The starting design, an antibody Fv, had no reliably predicted position on its target, AVIToxin-VAR1 from Varanus varius. All structures and binding outcomes described here were computed, and none was measured in the laboratory.

The target sequence was: AVITGACDKDLQCGEGMCCAVSLWIRSIRICTPLGSSGEDCHPLSHKVPFDGQRKHHTCPCLPNLVCGQTSPGKYKCLPEFKNVF

The starting design was: VH: QVQLQQSGPRLVRPSQTLSLTCAISGDSISSGISVWSWIRQSPSRGLEWLGRTVIRSSVSNDYAVSVKSRITVNPDTSRNQFTLQLNSVTPEDTALYYCARTSLESAGDAFDYWGQGTLVTVSS VL: QSALTQPASVSGSPGQSITISCTGTSSTVEYLRYVTWYQQHPDKAPKVLLYYASRRPSGVSSRFSGSKSGNTASLTISGLQAEDQADYHCSSVDSSGQLVFGGGTKLTVL

This is the structural model for those sequences.
């Protein structure tokens, strides 16, 4: 069944969510919204569903956004068409 | 449906220990999906999270850095309640104290149920 | 010094829209997507209005909406009503994983 709280795998979460490490209680994973434009993302956590257990507190970006580097060590969800249209 | 009922003294002398109890109905302290916190509110500092307890496979506690050396939060599964102990209080600990819940079944870190509040004055 | 900065007060007339800001500091600016907004009437505990910056729990009026941009999360109240007169608080995590609150904003409805 789809759940909105504590989870083990992305498929347990509803649309637009992934199973990520809770910032509040780092020993658990919790269904977390996908990243919208300008939000932090992790370059190694880009798949939904993630194979294995996600070790990050951020989810991948929403569809049509990419996780791009904005400065050294900083990644954010950016529009796929940032330089076009 | 979930209710948090607080109890404890309203006046505590400096250097003593402030002790408060939060009784839970409509949920279980040991559910593994609810996180139980103490929060206080004062005019000078506003709302401050103090600490939390959650029981999953074992008891897991964490405390705010500002009070970590003086605070203990303990669950009591037999009475379905949790307590706050704050040692060595000073007048700066005078505040309205709340217990509150976060549900791990719900998204976010929001405190969705709160106790009624206990105004604790630290004074000679 | 709060890790989240709110204006001390805002005011508005019935029917208008108002916005309350919650500005991140160096320890919180990267966590504004986790902002929770609370409404607190006198002598009452806070009540959740929004979580994850913009999501509204069941039972909360659609007049309350949230957004974030740059270093600031915002709560907007449209169609202002007398009962909206209250204190409003934002919260999030900081860089050390601690839960923090803004200083609070008193909303006065004229």
């Amino acid at each position: 069944a789809v759940i909105t709280g504590a989870c083990d795998k992305d498929l347990q979460c509803g649309e637009g969510m992934c199973c990520a490490v809770s910032l509040w209680i780092r020993s658990i994973r919790i269904c977390t919204p996908l990243g919208s434009s300008g939000e932090d993302c992790h370059p190694l956590s880009h798949k939904v569903p993630f194979d294995g257990q996600r070790k990050h507190h951020t989810c991948p970006c929403l569809p049509n956004l990419v996780c791009g580097q904005t400065s050294p060590g900083k990644y954010k969800c950016l529009p796929e068409f940032k330089n076009v249209f | 449906q979930v209710q948090l009922q607080q109890s404890g003294p309203r006046l505590v002398r400096p250097s003593q220990t402030l002790s408060l109890t939060c009784a839970i109905s409509g949920d279980s302290i040991s559910s593994g999906i609810s996180v139980w916190s103490w929060i206080r509110q004062s005019p000078s500092r506003g709302l401050e999270w103090l600490g939390r307890t959650v029981i999953r496979s074992s008891v897991s506690n964490d405390y705010a850095v500002s009070v970590k050396s003086r605070i203990t939060v303990n669950p009591d599964t037999s009475r379905n309640q949790f307590t706050l102990q704050l040692n060595s209080v000073t007048p700066e600990d005078t505040a309205l104290y709340y217990c509150a819940r976060t549900s791990l079944e719900s998204a976010g870190d929001a405190f969705d149920y709160w106790g009624q509040g206990t105004l604790v004055t630290v004074s000679s | 010094q709060s890790a989240l900065t709110q204006p001390a007060s805002v005011s508005g007339s019935p029917g208008q829209s108002i916005t309350i800001s919650c500005t991140g500091t160096s320890s919180t600016v990267e966590y504004l997507r986790y902002v929770t907004w609370y409404q607190q009437h006198p002598d009452k505990a806070p009540k959740v209005l929004l979580y994850y910056a913009s999501r509204r729990p069941s039972g909360v009026s659609s007049r309350f909406s949230g957004s974030k941009s740059g270093n600031t999360a915002s709560l907007t109240i449209s169609g202002l009503q007398a009962e909206d007169q209250a204190d409003y608080h934002c919260s999030s995590v900081d860089s050390s994983g601690q839960l923090v609150f803004g200083g609070g904003t008193k909303l006065t409805v004229l």

Heavy- and light-chain residues carry the prefixes H: and L:, and target residues carry none. Numbering runs sequentially along each chain.

The first round made the change H:S60E in CDR-H2, where the uncertain pose left the serine without assignable contacts. Against the starting design, the predicted advantage went to the variant by a wide margin, and it became the best design so far. The glutamate hydrogen-bonded to S27, suggesting that its longer reach helped anchor this target loop.

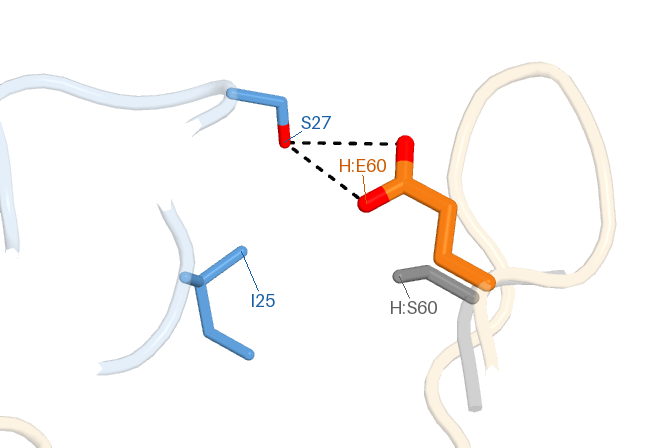
H:S60E beside I25 and S27, with the old side chain in gray, the new one in orange and target residues in blue. Each close-up shows one of several predicted models, with close polar atoms joined by dashes; some don't hold up in repeat predictions, and the text doesn't count them.

Round two combined H:S106T, H:D109F and L:R55Y. The serine had grazed T4, G5 and I30, the aspartate had rested against W24, and the arginine against M17. Binding was expected to fall, and the changes were dropped. The threonine brushed I3 and G5, the phenylalanine stayed on W24, and the tyrosine met A1, I3 and M17. L:K68 lost its packing against E39, but the contacts offered no clear explanation.

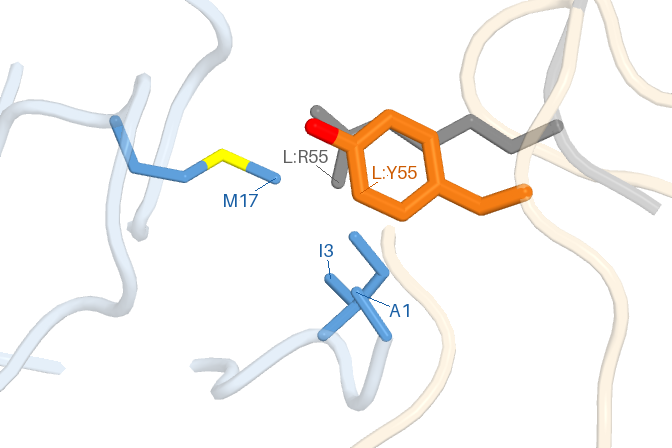
L:R55Y with A1, I3 and M17.

Round three joined H:D109F, at the W24 contact, to H:V54L and L:R33K. The valine had skimmed I25, and the arginine had formed a salt bridge with E39. This form was predicted to grip the target more tightly, and all three changes were kept. The leucine still only skimmed I25, while the lysine lay against E39 and hydrogen-bonded to the P33 backbone. Both H:F109 and H:T102 met W24. An aromatic ring plausibly suited that tryptophan better than a carboxylate, although no change was isolated.

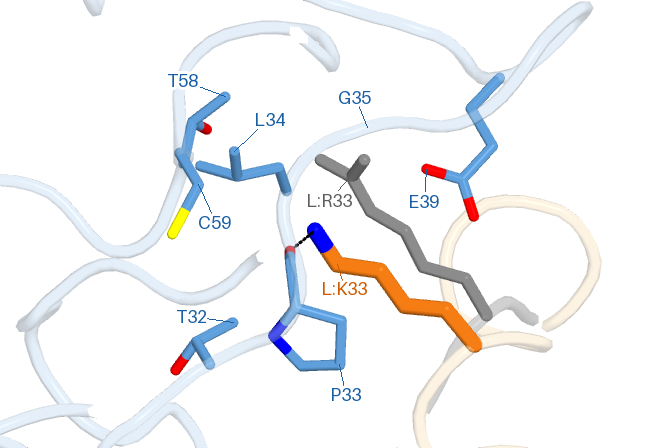
L:R33K with T32, P33, L34, G35 and E39.

Round four tested L:Y52W in CDR-L2, where tyrosine had contacted M17 and P33 and hydrogen-bonded to the C31 backbone. Predicted binding tied with the best design so far, so tyrosine stayed. The tryptophan covered I30, T32 and P33 without that bond, apparently trading one set of contacts for another of similar worth.

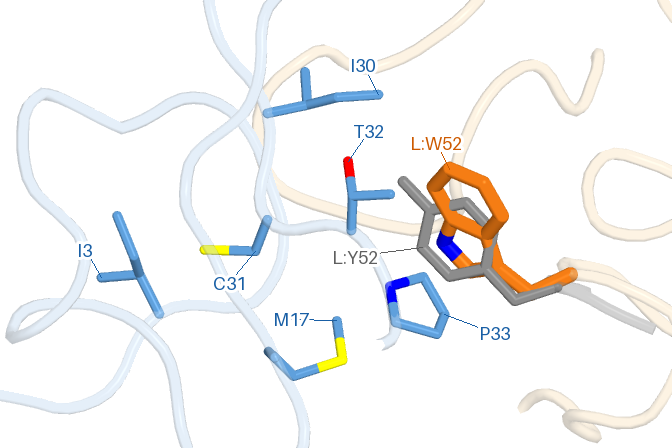
L:Y52W with M17, I30, C31, T32 and P33.

Round five introduced H:A107P, H:G108A and L:G97S. The old residues had made only glancing contacts: H:A107 with G5, H:G108 with I30, and L:G97 with L23, W24 and R26. Binding was expected to slip slightly, and the set was discarded. The proline rested on T4, the alanine found no lasting partner, and the serine hydrogen-bonded to R26 and the L23 backbone. Lost light-chain bonds to the P33 and C31 backbones may have outweighed these gains.

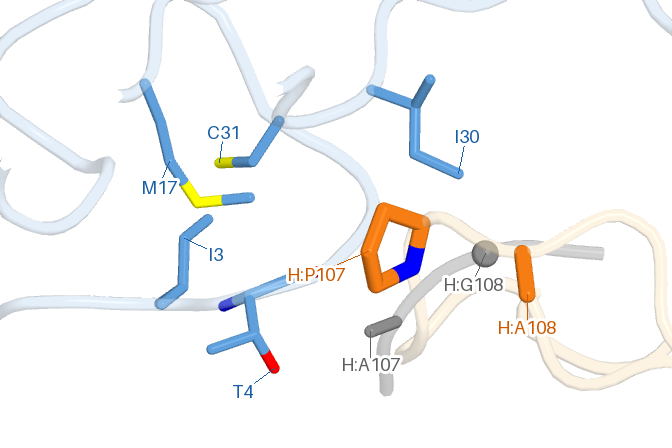
H:A107P and H:G108A with I3, T4, M17, I30 and C31.

Round six combined H:A107P, near G5, with L:R55Y, at the M17 contact, and L:E30R, whose glutamate had pressed against the similarly charged D40. The modelled grip tightened, and all three changes were carried forward. The new arginine formed a salt bridge with D40, though it lay near the positive K76, while the proline met T4 and the tyrosine M17. Turning repulsion into attraction probably helped, but its share could not be separated from the others.

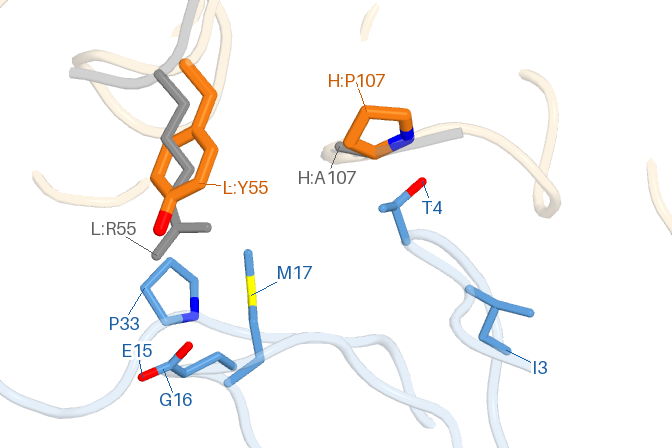
L:R55Y and H:A107P with I3, T4, M17 and P33.

Round seven altered CDR-H2 with H:R52F, H:R56L and H:E60H. H:R52 had hydrogen-bonded to the W24 backbone and lain along W24 and I25, H:R56 had bonded to the S27 backbone and touched I28, and H:E60 had bonded to S27. The predicted advantage remained with the best design so far. The phenylalanine kept the packing, the leucine moved to A6, and the histidine still bonded to S27. Neither hydrophobic side chain could replace an arginine's bond to the target backbone, a likely cost alongside the lost D40 salt bridge.

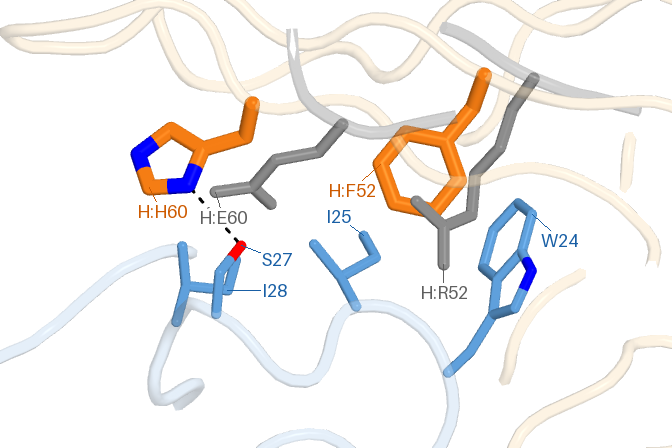
H:R52F and H:E60H with W24, I25, S27 and I28.

Round eight tested L:K33F alone in CDR-L1. The lysine had lain against P33 and E39, hydrogen-bonding to the backbone of the former and forming a salt bridge with the latter. Binding was expected to fall sharply, and lysine was retained. The ring settled on T32 and P33 but could supply neither polar interaction, which suggested that packing alone was insufficient here.

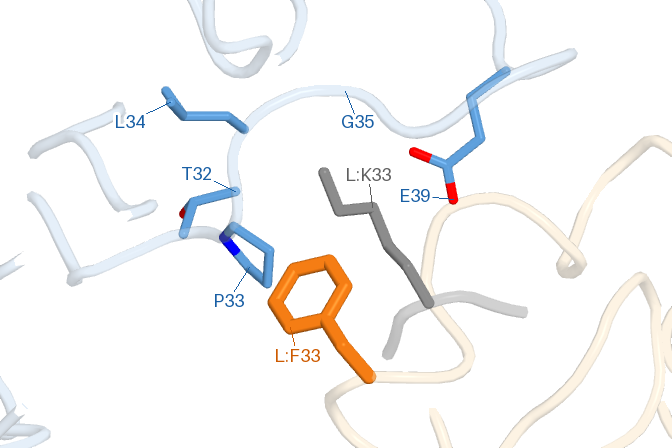
L:K33F with T32, P33 and E39.

Round nine combined the reversions H:F109D and L:Y55R with L:L99R. The phenylalanine had contacted W24 and I30, the tyrosine M17, and the leucine W24. This form was predicted to hold the target less tightly and was set aside. The aspartate kept only W24, L:R55 shifted to P33, and L:R99 remained on W24. Charged groups were probably poorer neighbours for the tryptophan than the hydrophobic ones they replaced.

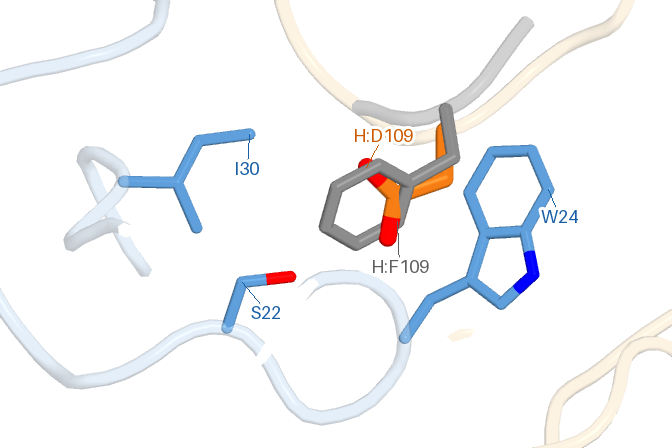
H:F109D with S22, W24 and I30.

Round ten introduced H:V35F, H:S106E and L:G97V. H:V35 had sat against W24 and I25, while the serine had brushed T4 and G5, and the glycine L23, W24 and R26. The best design so far held a large predicted advantage. The phenylalanine still met W24 and I25, the glutamate grazed I30, and the new valine contacted L23 and W24. However, H:W49 lost its packing on W24 and H:R52 its bond to that residue's backbone, so the added bulk may have crowded the pocket.

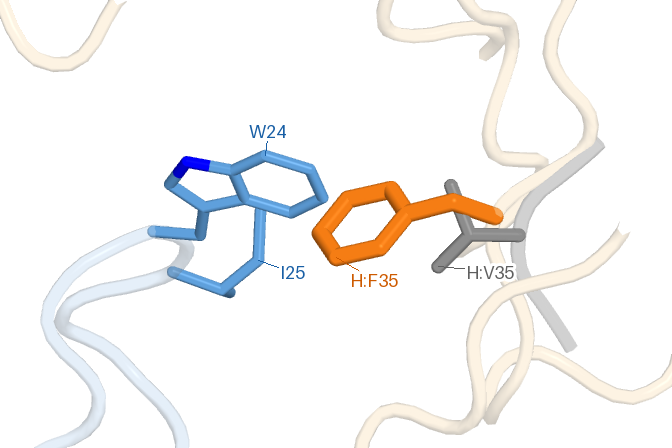
H:V35F with W24 and I25, with the old binder superimposed on the new pose.

Round eleven made H:S37I, H:P107L and L:Y34W. The serine had scarcely reached W24, whereas the proline had rested on T4 and the tyrosine on L23. Binding was expected to decline, and none was kept. The isoleucine gained packing on W24, but H:V35 and H:W49 lost theirs. The leucine only skimmed T4, and the tryptophan met T32 instead of L23. The larger side chains seemed to displace existing contacts.

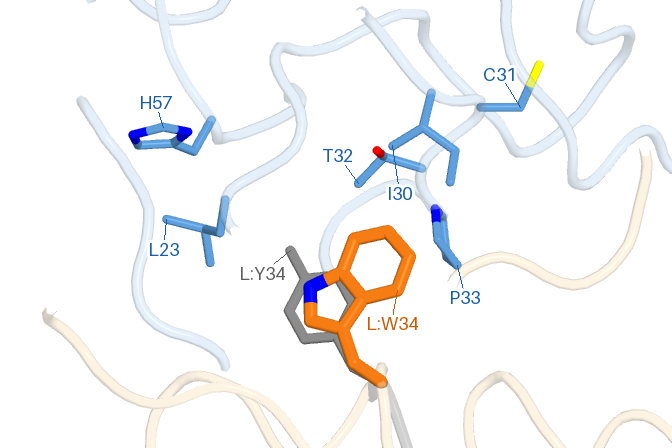
L:Y34W with L23, T32 and P33.

Round twelve changed three neighbours of W24 through H:R52F, H:T102V and L:L99Y; the arginine had also touched I25 and bonded to the W24 backbone. The computed grip loosened, and the variant was discarded. All three replacements still contacted W24, but the backbone bond disappeared, as in round seven, and H:V35 lost contact with the tryptophan. Either loss could have contributed.

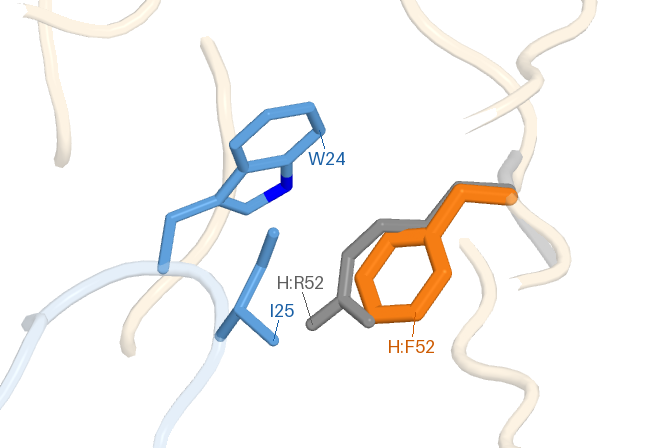
H:R52F with W24 and I25.

Round thirteen tested H:L104V in CDR-H3, where leucine had leaned on I28 and shared a backbone-to-backbone hydrogen bond with A6. The prediction favored the best design so far. The valine bonded through its backbone to G5 and A6 but packed against A6 instead of I28. The shorter, branched side chain may have repositioned the loop, since H:P107 also left T4.

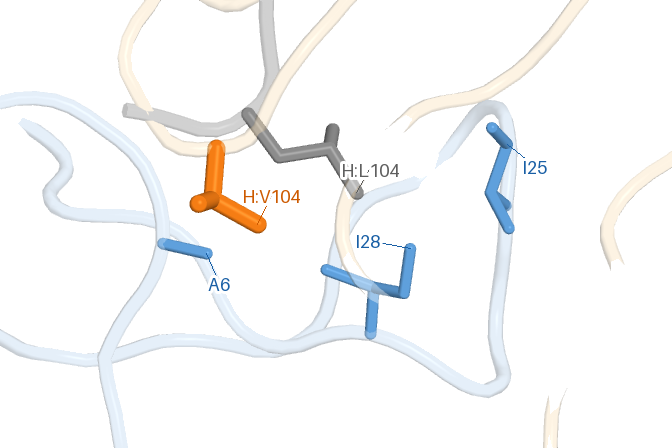
H:L104V with A6, I25 and I28.

Round fourteen made H:E60N, replacing the glutamate that hydrogen-bonded to S27. Binding was predicted to fall, though with some doubt, and glutamate stayed. Asparagine preserved the bond, so any preference for glutamate might reflect its length or charge; the contacts did not settle this.

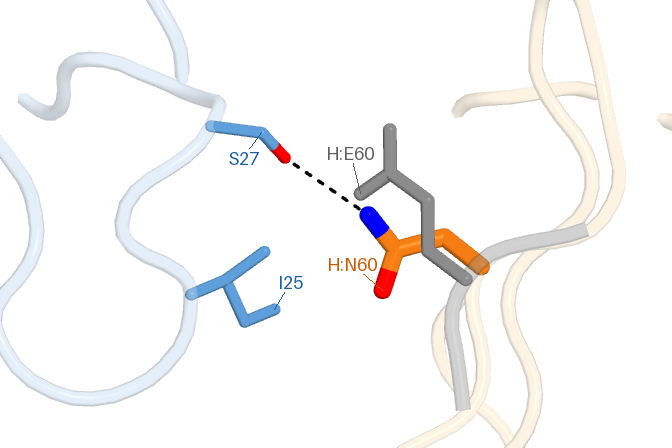
H:E60N with I25 and S27.

Round fifteen combined H:R56V, H:S106Q and L:K33Q. The arginine had engaged S27 and I28, the serine had grazed T4 and G5, and the lysine had held P33 and E39. This form was predicted to grip far less tightly and was dropped. Neither new heavy-chain residue kept a stable contact, and H:L104 lost A6 and I28. L:Q33 hydrogen-bonded to E39 but lacked the salt bridge and the P33 bond. Weakening two separate patches together probably accounted for the size of the decline.

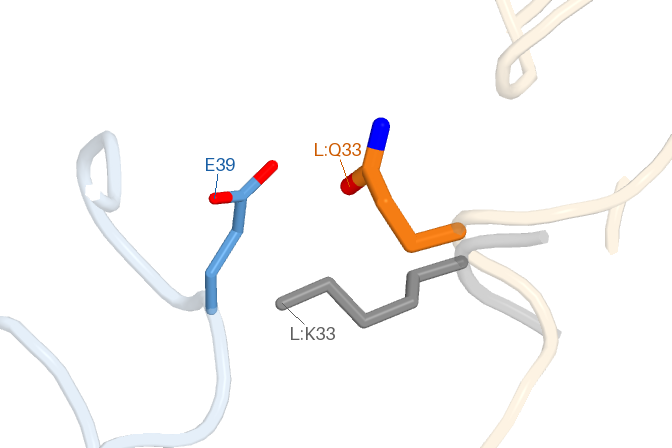
L:K33Q with E39, with the old binder superimposed on the new pose.

Round sixteen brought together L:K33R, L:G97S and L:L99Y. The lysine had bonded to P33 and E39, the glycine had brushed L23, W24 and R26, and the leucine had flanked W24. The predicted advantage lay with the best design so far. The arginine kept the salt bridge and bonded to the P33 and L34 backbones, the serine bonded to R26 and the L23 backbone, and the tyrosine met W24. As in round twelve, H:V35 lost W24, hinting that the tyrosine disturbed the pocket.

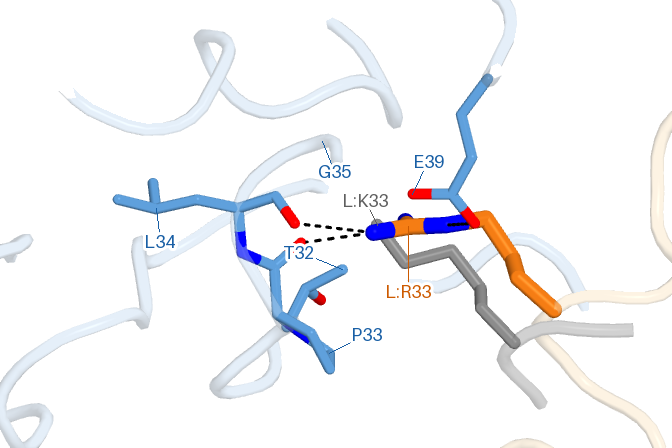
L:K33R with P33, L34 and E39.

Round seventeen tested L:K33R alone, again replacing the lysine that engaged P33 and E39. Binding was expected to hold about level, and lysine remained. Arginine preserved the salt bridge and the P33 bond and added a bond to the L34 backbone, so either positive residue appeared suitable. This pointed to L:G97S, L:L99Y or both as the cost in round sixteen, and tentatively to the heavy-chain changes as the benefit in round three.

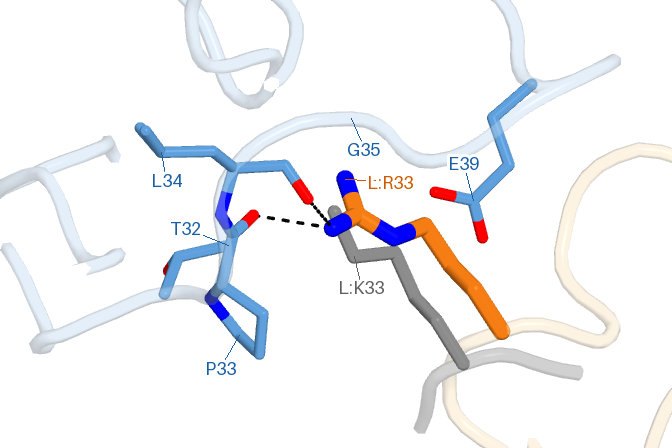
L:K33R with T32, P33, L34, G35 and E39.

The best design overall came from round six and carried H:V54L, H:S60E, H:A107P, H:D109F, L:E30R, L:R33K and L:R55Y. Its predicted binding was far better than that of the starting design, with moderate confidence in the modelled interface.

Its sequence was: VH: QVQLQQSGPRLVRPSQTLSLTCAISGDSISSGISVWSWIRQSPSRGLEWLGRTLIRSSVENDYAVSVKSRITVNPDTSRNQFTLQLNSVTPEDTALYYCARTSLESPGFAFDYWGQGTLVTVSS VL: QSALTQPASVSGSPGQSITISCTGTSSTVRYLKYVTWYQQHPDKAPKVLLYYASYRPSGVSSRFSGSKSGNTASLTISGLQAEDQADYHCSSVDSSGQLVFGGGTKLTVL

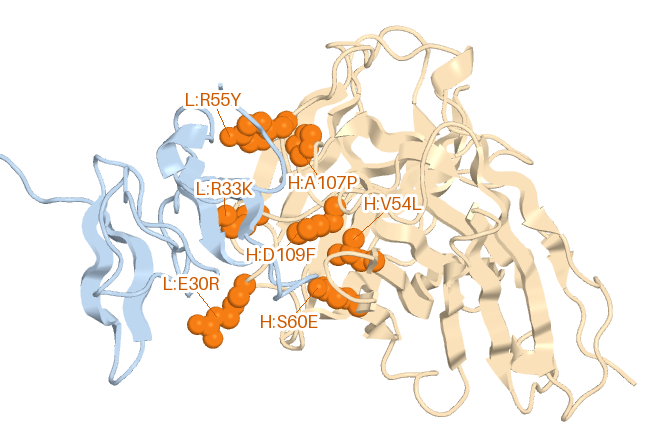
The whole final complex, with the target in pale blue, the binder in pale orange and side chains that differ from the start as orange spheres.

For this target, the predictions favored a close-fitting, largely hydrophobic pocket around W24, formed by H:V35, H:W49, H:T102, H:F109, H:F111 and L:L99, with L:Y31, L:Y34 and L:V93 against the adjacent L23. Along the same target loop, they favored hydrogen-bond donors at H:R52 and H:R56 and glutamate at H:60 facing S27, the only change shown to improve predicted binding on its own. Leucine at H:104, long enough to reach I28, was preferred to valine.

At the acidic E39 and D40, the predictions favored positive side chains: lysine or arginine at L:33, supported by L:K68, and arginine at L:30. The evidence for L:R30 was shared with H:P107 on T4 and L:Y55 on M17, while L:52 accepted tyrosine or tryptophan. The predictions argued against removing the charge at L:33 and, from combined changes only, against hydrophobic replacements for the CDR-H2 arginines or further bulk or charge around W24.